The binder covers a mostly helical face of a DUF7674 domain-containing protein from Gammaproteobacteria, where exposed aromatic side chains lie among polar and acidic residues next to a short loop. All structures and binding effects described here are computed, and none has been measured.

Target sequence: MTPHEFINSLLEACPDIDSEWQEHLDFWDGDIPGFYNDISVIVHYVLSKYRDNDFQDLENVALVVDLGLNSGNPETSELALIGFLEGILFVGSHENLSPINHKHWLRERSYCALVNLSEAFESLNNK

Starting sequence of the 71-residue binder: MKKFKIDINLDNIYEYVHNIGRNMIDEKKRGMTEEVREEFKKIVKEAKEFIKKHDGLEDALIKIEFLESAL

The binder's first helix makes most of the starting contacts, from Y14 against target F90 and H94 to D26 and R30 at the target loop. Its N-terminus reaches target F27 and D31, and its third helix meets target E86, L124 and N125. Each round mutates the reference, the best design so far, and is compared with it.

In round 1, predicted affinity for the F4L/I13F variant goes up sharply. Neither position, in the N-terminal loop and first helix respectively, steadily touches the target before or after. Binder H18 gains a hydrogen bond to target S40, while binder R22 trades its bond to S40 for one to the target I82 backbone and a salt bridge with target E86. Altered packing within the binder may be responsible, though the mutations cannot be credited separately. Both enter the reference.

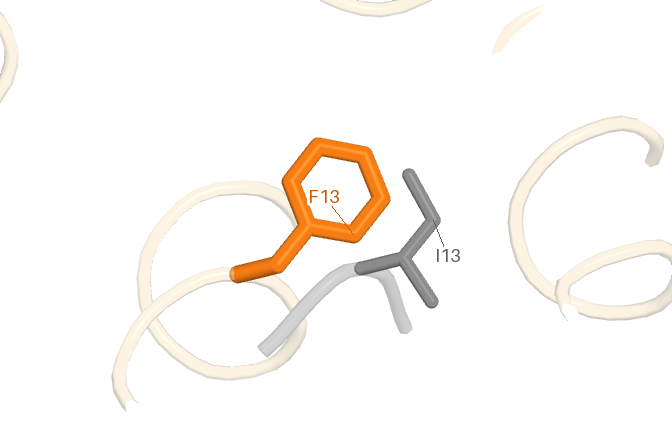
Binder I13F, with no target residue near enough to draw; close-ups show old side chains in gray, new ones in orange and target residues in blue. These views use one predicted model apiece and draw its polar contacts as dashes; the text follows the consensus of the predictions, so the two can differ.

In round 2, the model indicates that D59T with K63R probably impairs recognition of the target. In the third helix, R63 keeps the lysine's salt bridge to target E86 and contact with F90, and position 59 remains peripheral. Binder V17 loses target F90 and binder H18 rearranges its contacts, suggesting an indirect cost. The pair is discarded.

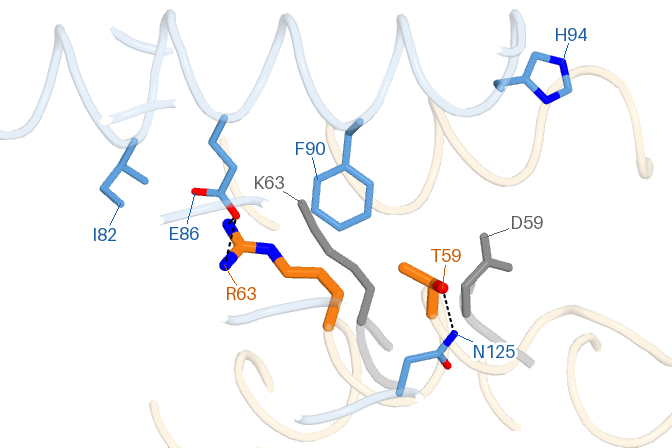
Binder K63R and D59T with target I82, E86, F90, H94 and N125.

Once the M1Q/Y14R variant of round 3 is considered, binding is expected to decrease. Binder Y14 lies against target F90 and H94, whereas arginine reaches only F90 and may suit this aromatic patch less well. Q1 loses the methionine's faint contact with target W28, the pose shifts, and binder K2 loses contacts with target F27 and W28. Neither mutation is kept.

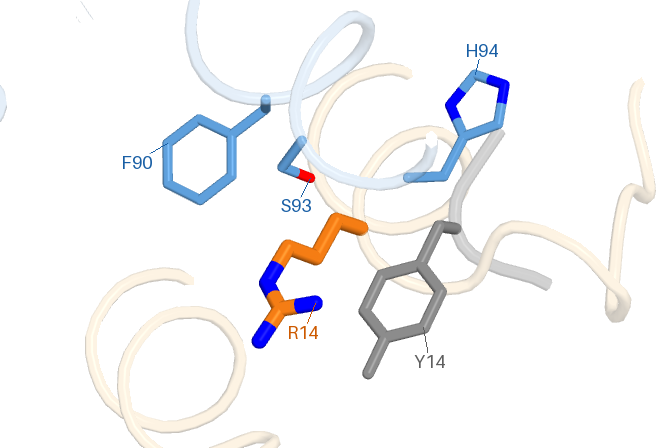
Binder Y14R with target F90, S93 and H94.

As a result of R22Y in round 4, predicted affinity increases. The arginine, midway along the first helix, touches target Y36, hydrogen-bonds to the I82 and G83 backbone and pairs with E86. Tyrosine gives up the salt bridge but keeps the G83 bond and nestles against target Y36, I39, S40 and G83. Filling this largely nonpolar hollow appears to be worth more than the charge pair. R22Y joins the reference.

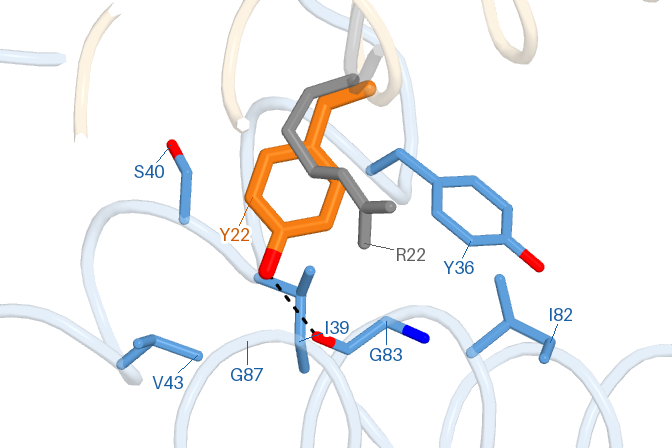
Binder R22Y with target Y36, I39, S40, V43, I82, G83 and G87.

For V17F in round 5, the model expects binding to fall. Valine and phenylalanine at this first-helix position both touch target F90, so the larger ring finds no new partner. The contacts do not explain the decline, and V17 stays.

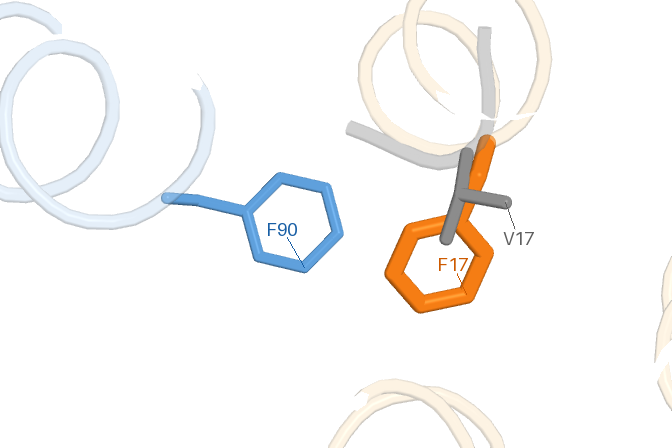
Binder V17F with target F90.

In round 6, I25F yields a binder predicted to grip the target about as firmly as the reference. The ring keeps the isoleucine's contact with target Y36 and adds I82, but binder K3 loses its hydrogen bond to target S40 and binder H18 changes partners. These effects may cancel, and I25 is retained.

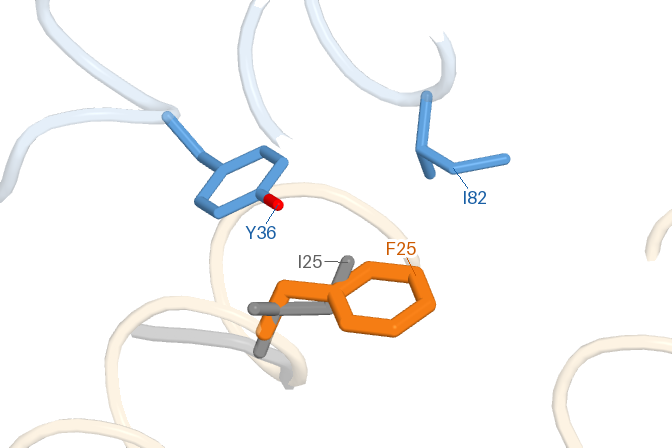
Binder I25F with target Y36 and I82.

In round 7, predicted affinity for the Y22H/K29V variant goes down steeply. The model cannot place this binder reliably, so its contacts are unknown. Histidine is smaller and more polar than the tyrosine in the hollow, and valine removes a positive charge near target E78. Either could contribute, and both are dropped.

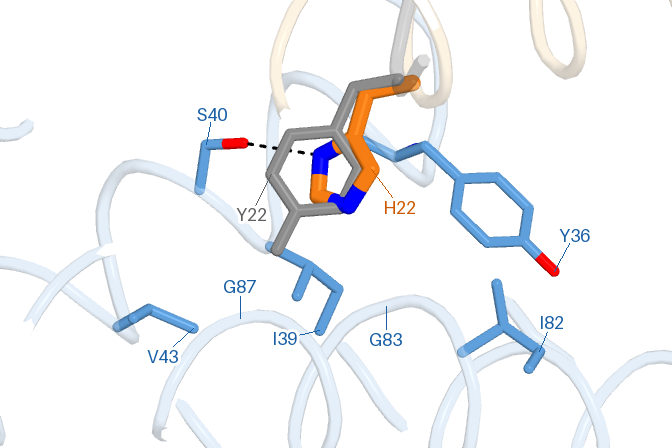
Binder Y22H with target Y36, I39, S40, V43, I82, G83 and G87.

In round 8, K2V with V17F probably impairs recognition severely, according to the model. Binder K2 rests on target F27 and W28, bonds to the W28 backbone and forms a salt bridge with D31. The short, uncharged valine does none of this, although binder K3 takes over the W28 and D31 contacts. F17 here also misses target F90. Since V17F is unfavorable alone, the loss cannot be assigned wholly to K2V. The reference is unchanged.

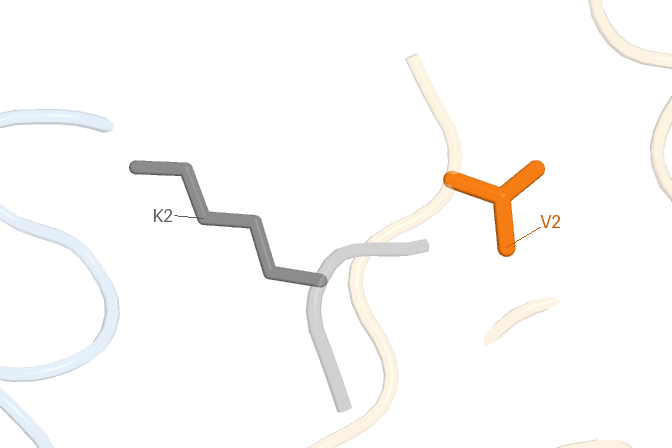
Binder K2V, with the old binder superposed on the new pose and no target residue within drawing range.

With Y14I in round 9, binding is expected to stay about level. Isoleucine touches both target F90 and H94, as tyrosine does, suggesting that an aromatic ring is not essential here. Y14 remains in the reference.

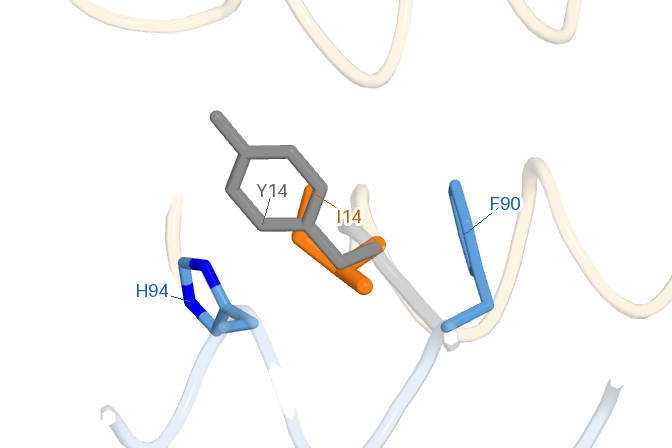
Binder Y14I with target F90 and H94.

As a result of N23S in round 10, predicted affinity decreases. Binder N23 hydrogen-bonds to target N37, which serine only grazes. The shorter side chain probably cannot span the gap, and N23 is kept.

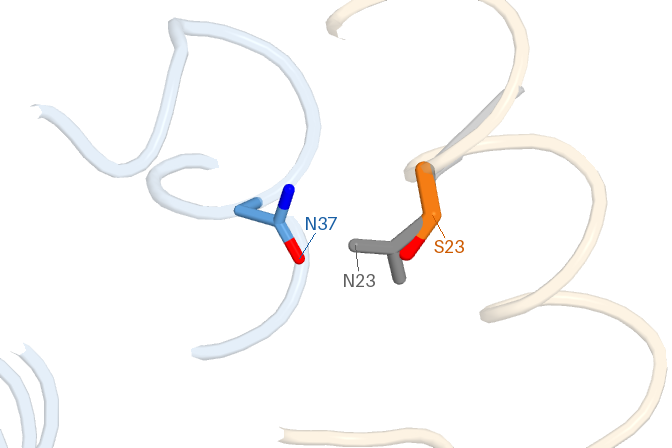
Binder N23S with target N37.

For Y14L with K29L in round 11, the model expects binding to fall sharply. No dependable pose emerges. The mutations replace the ring against target F90 and H94 and the charge near target E78, but their shares cannot be resolved in this variant. Neither is adopted.

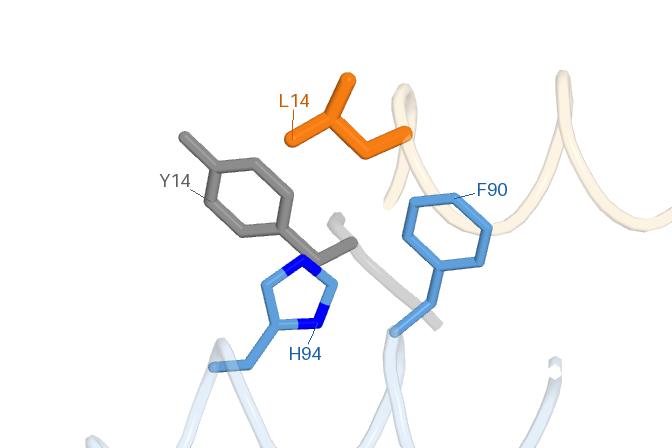
Binder Y14L with target F90 and H94.

In round 12, N23Y with D26N yields a binder with roughly the same predicted grip as the reference. In the reference, binder N23 bonds to target N37, and binder D26 bonds to N37 and the backbone of target F35 to N37, an arrangement well suited to a carboxylate. Neither replacement makes a steady contact, and the binder sits differently. The tie therefore says little about tolerance within the original pose, and the pair is not carried forward.

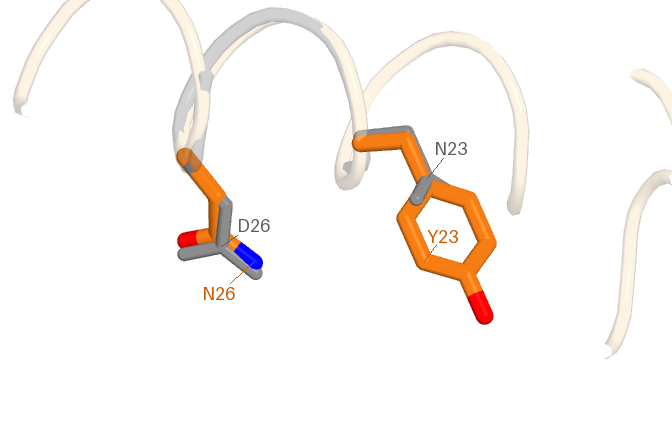
Binder D26N and N23Y, with the old binder superposed on the new pose and no target residue near enough to show.

In round 13, predicted affinity for the H18M variant goes up. The first-helix histidine lies against target E86, G87 and F90 and bonds to the G87 backbone. Methionine forgoes that bond, keeps the packing and extends it to target V91, while binder D59 and I62 gain contact with target F121. A flexible nonpolar chain plausibly fits better over the surface left open by the glycine. H18M enters the reference.

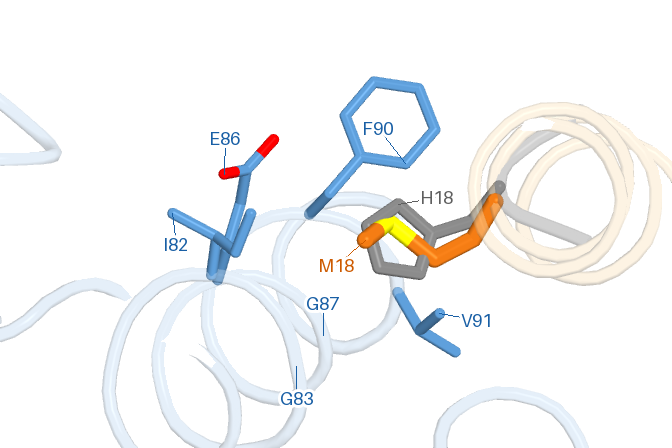
Binder H18M with target I82, G83, E86, G87, F90 and V91.

In round 14, the model indicates that Y14L alone probably impairs recognition greatly. Leucine keeps target F90 but loses H94, and binder V17 parts from F90. Given the tolerance of isoleucine on the earlier reference, shape seems to matter beyond hydrophobicity. Y14 stays.

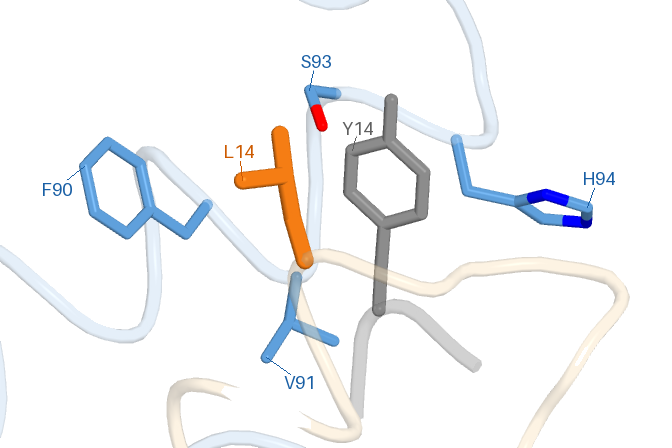
Binder Y14L with target F90, V91, S93 and H94.

Once the K3L/Y14M variant of round 15 is considered, binding is expected to decrease. Methionine preserves the contacts with target F90 and H94. Leucine loses those of binder K3 with target F27 and S40, and binder K2 loses its salt bridge to target D31. This points toward the N-terminus, although neither mutation is tested alone. Both are discarded.

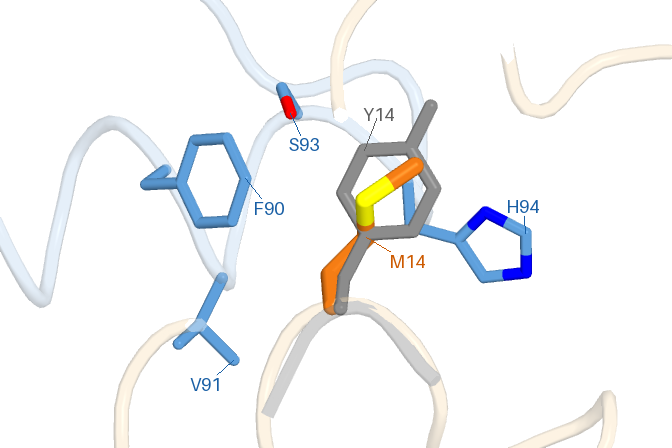
Binder Y14M with target F90, V91, S93 and H94.

As a result of K3E with M18S in round 16, predicted affinity decreases. Glutamate reverses the charge at position 3 and makes no steady contact. Serine replaces the methionine's broad packing with a hydrogen bond to target E86, and the binder adopts another pose. Either change could account for the loss, and neither is kept.

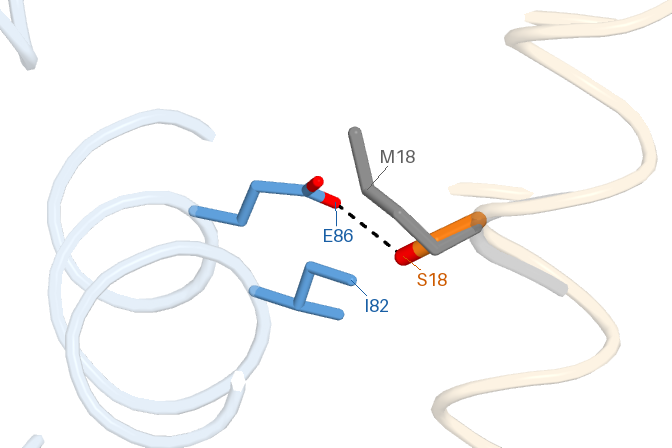
Binder M18S with target I82 and E86, the old binder superposed on the new pose.

For N23H with R30Q in round 17, the model expects binding to fall. Histidine keeps the hydrogen bond to target N37 and adds contact with target W28. Glutamine loses the arginine's bonds to the backbone of target I32 and P33, making it the likelier, though unproven, cause. The reference stands.

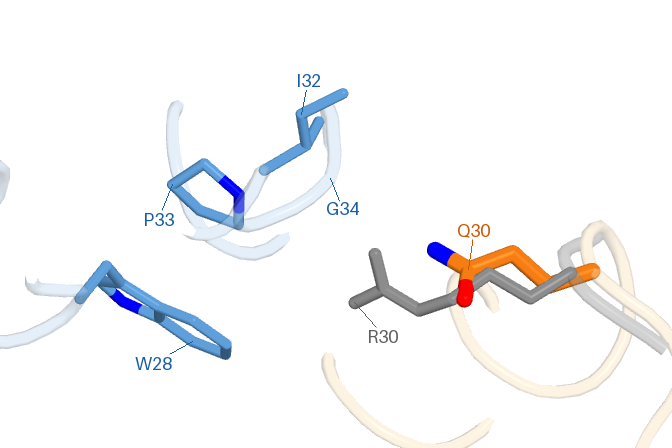
Binder R30Q with target W28, I32, P33 and G34.

In round 18, E58D yields a binder expected to hold the target about as firmly as the reference. Neither acidic side chain at this third-helix position steadily contacts the target, consistent with the neutral result. E58 is retained.

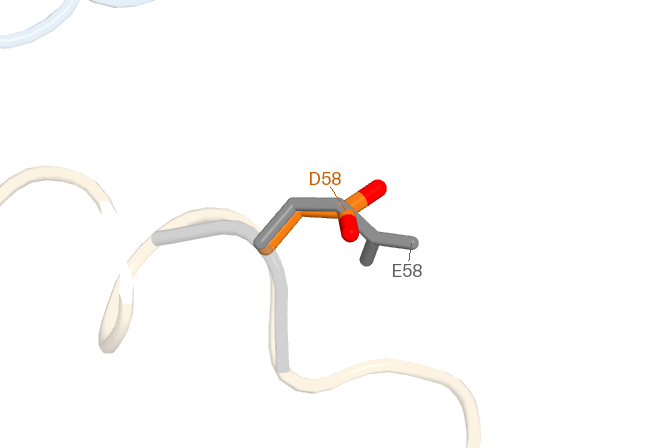
Binder E58D, with no target residue close enough to draw.

The best design overall is that of round 13, carrying F4L, I13F, H18M and R22Y. It is predicted to bind far better than the starting design, and its interface is modelled with confidence.

Final sequence: MKKLKIDINLDNFYEYVMNIGYNMIDEKKRGMTEEVREEFKKIVKEAKEFIKKHDGLEDALIKIEFLESAL

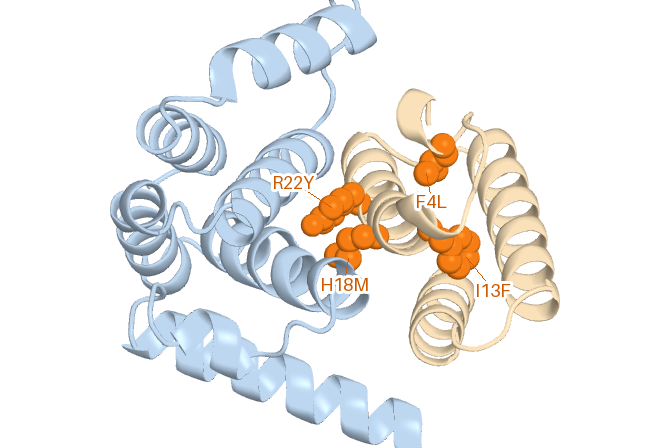
The final complex, with the target in pale blue, the binder in pale orange and side chains that differ from the start as orange spheres.

Against this target, the predictions favor a first helix with a largely nonpolar center. Binder position 22 favors tyrosine in the hollow of target Y36, I39, S40 and G83, and position 18 favors methionine across target E86, G87, F90 and V91. Position 14 suits a side chain spanning target F90 and H94, such as tyrosine or isoleucine, while position 17 prefers valine to phenylalanine. L4 and F13 help as a pair without steady target contact.

Around this center, the predictions favor keeping a polar rim on the binder: K2 and K3 near target F27, D31 and S40, N23 reaching target N37, R30 bonding to the target loop backbone, and K63 pairing with target E86. Most of this support comes from double mutants, and binder D26, though well connected, is not shown to be indispensable. The predictions most clearly disfavor leucine at binder position 14, phenylalanine at 17 and serine at 23. Both variants lacking binder K29 also fare very poorly, although each carries a second mutation.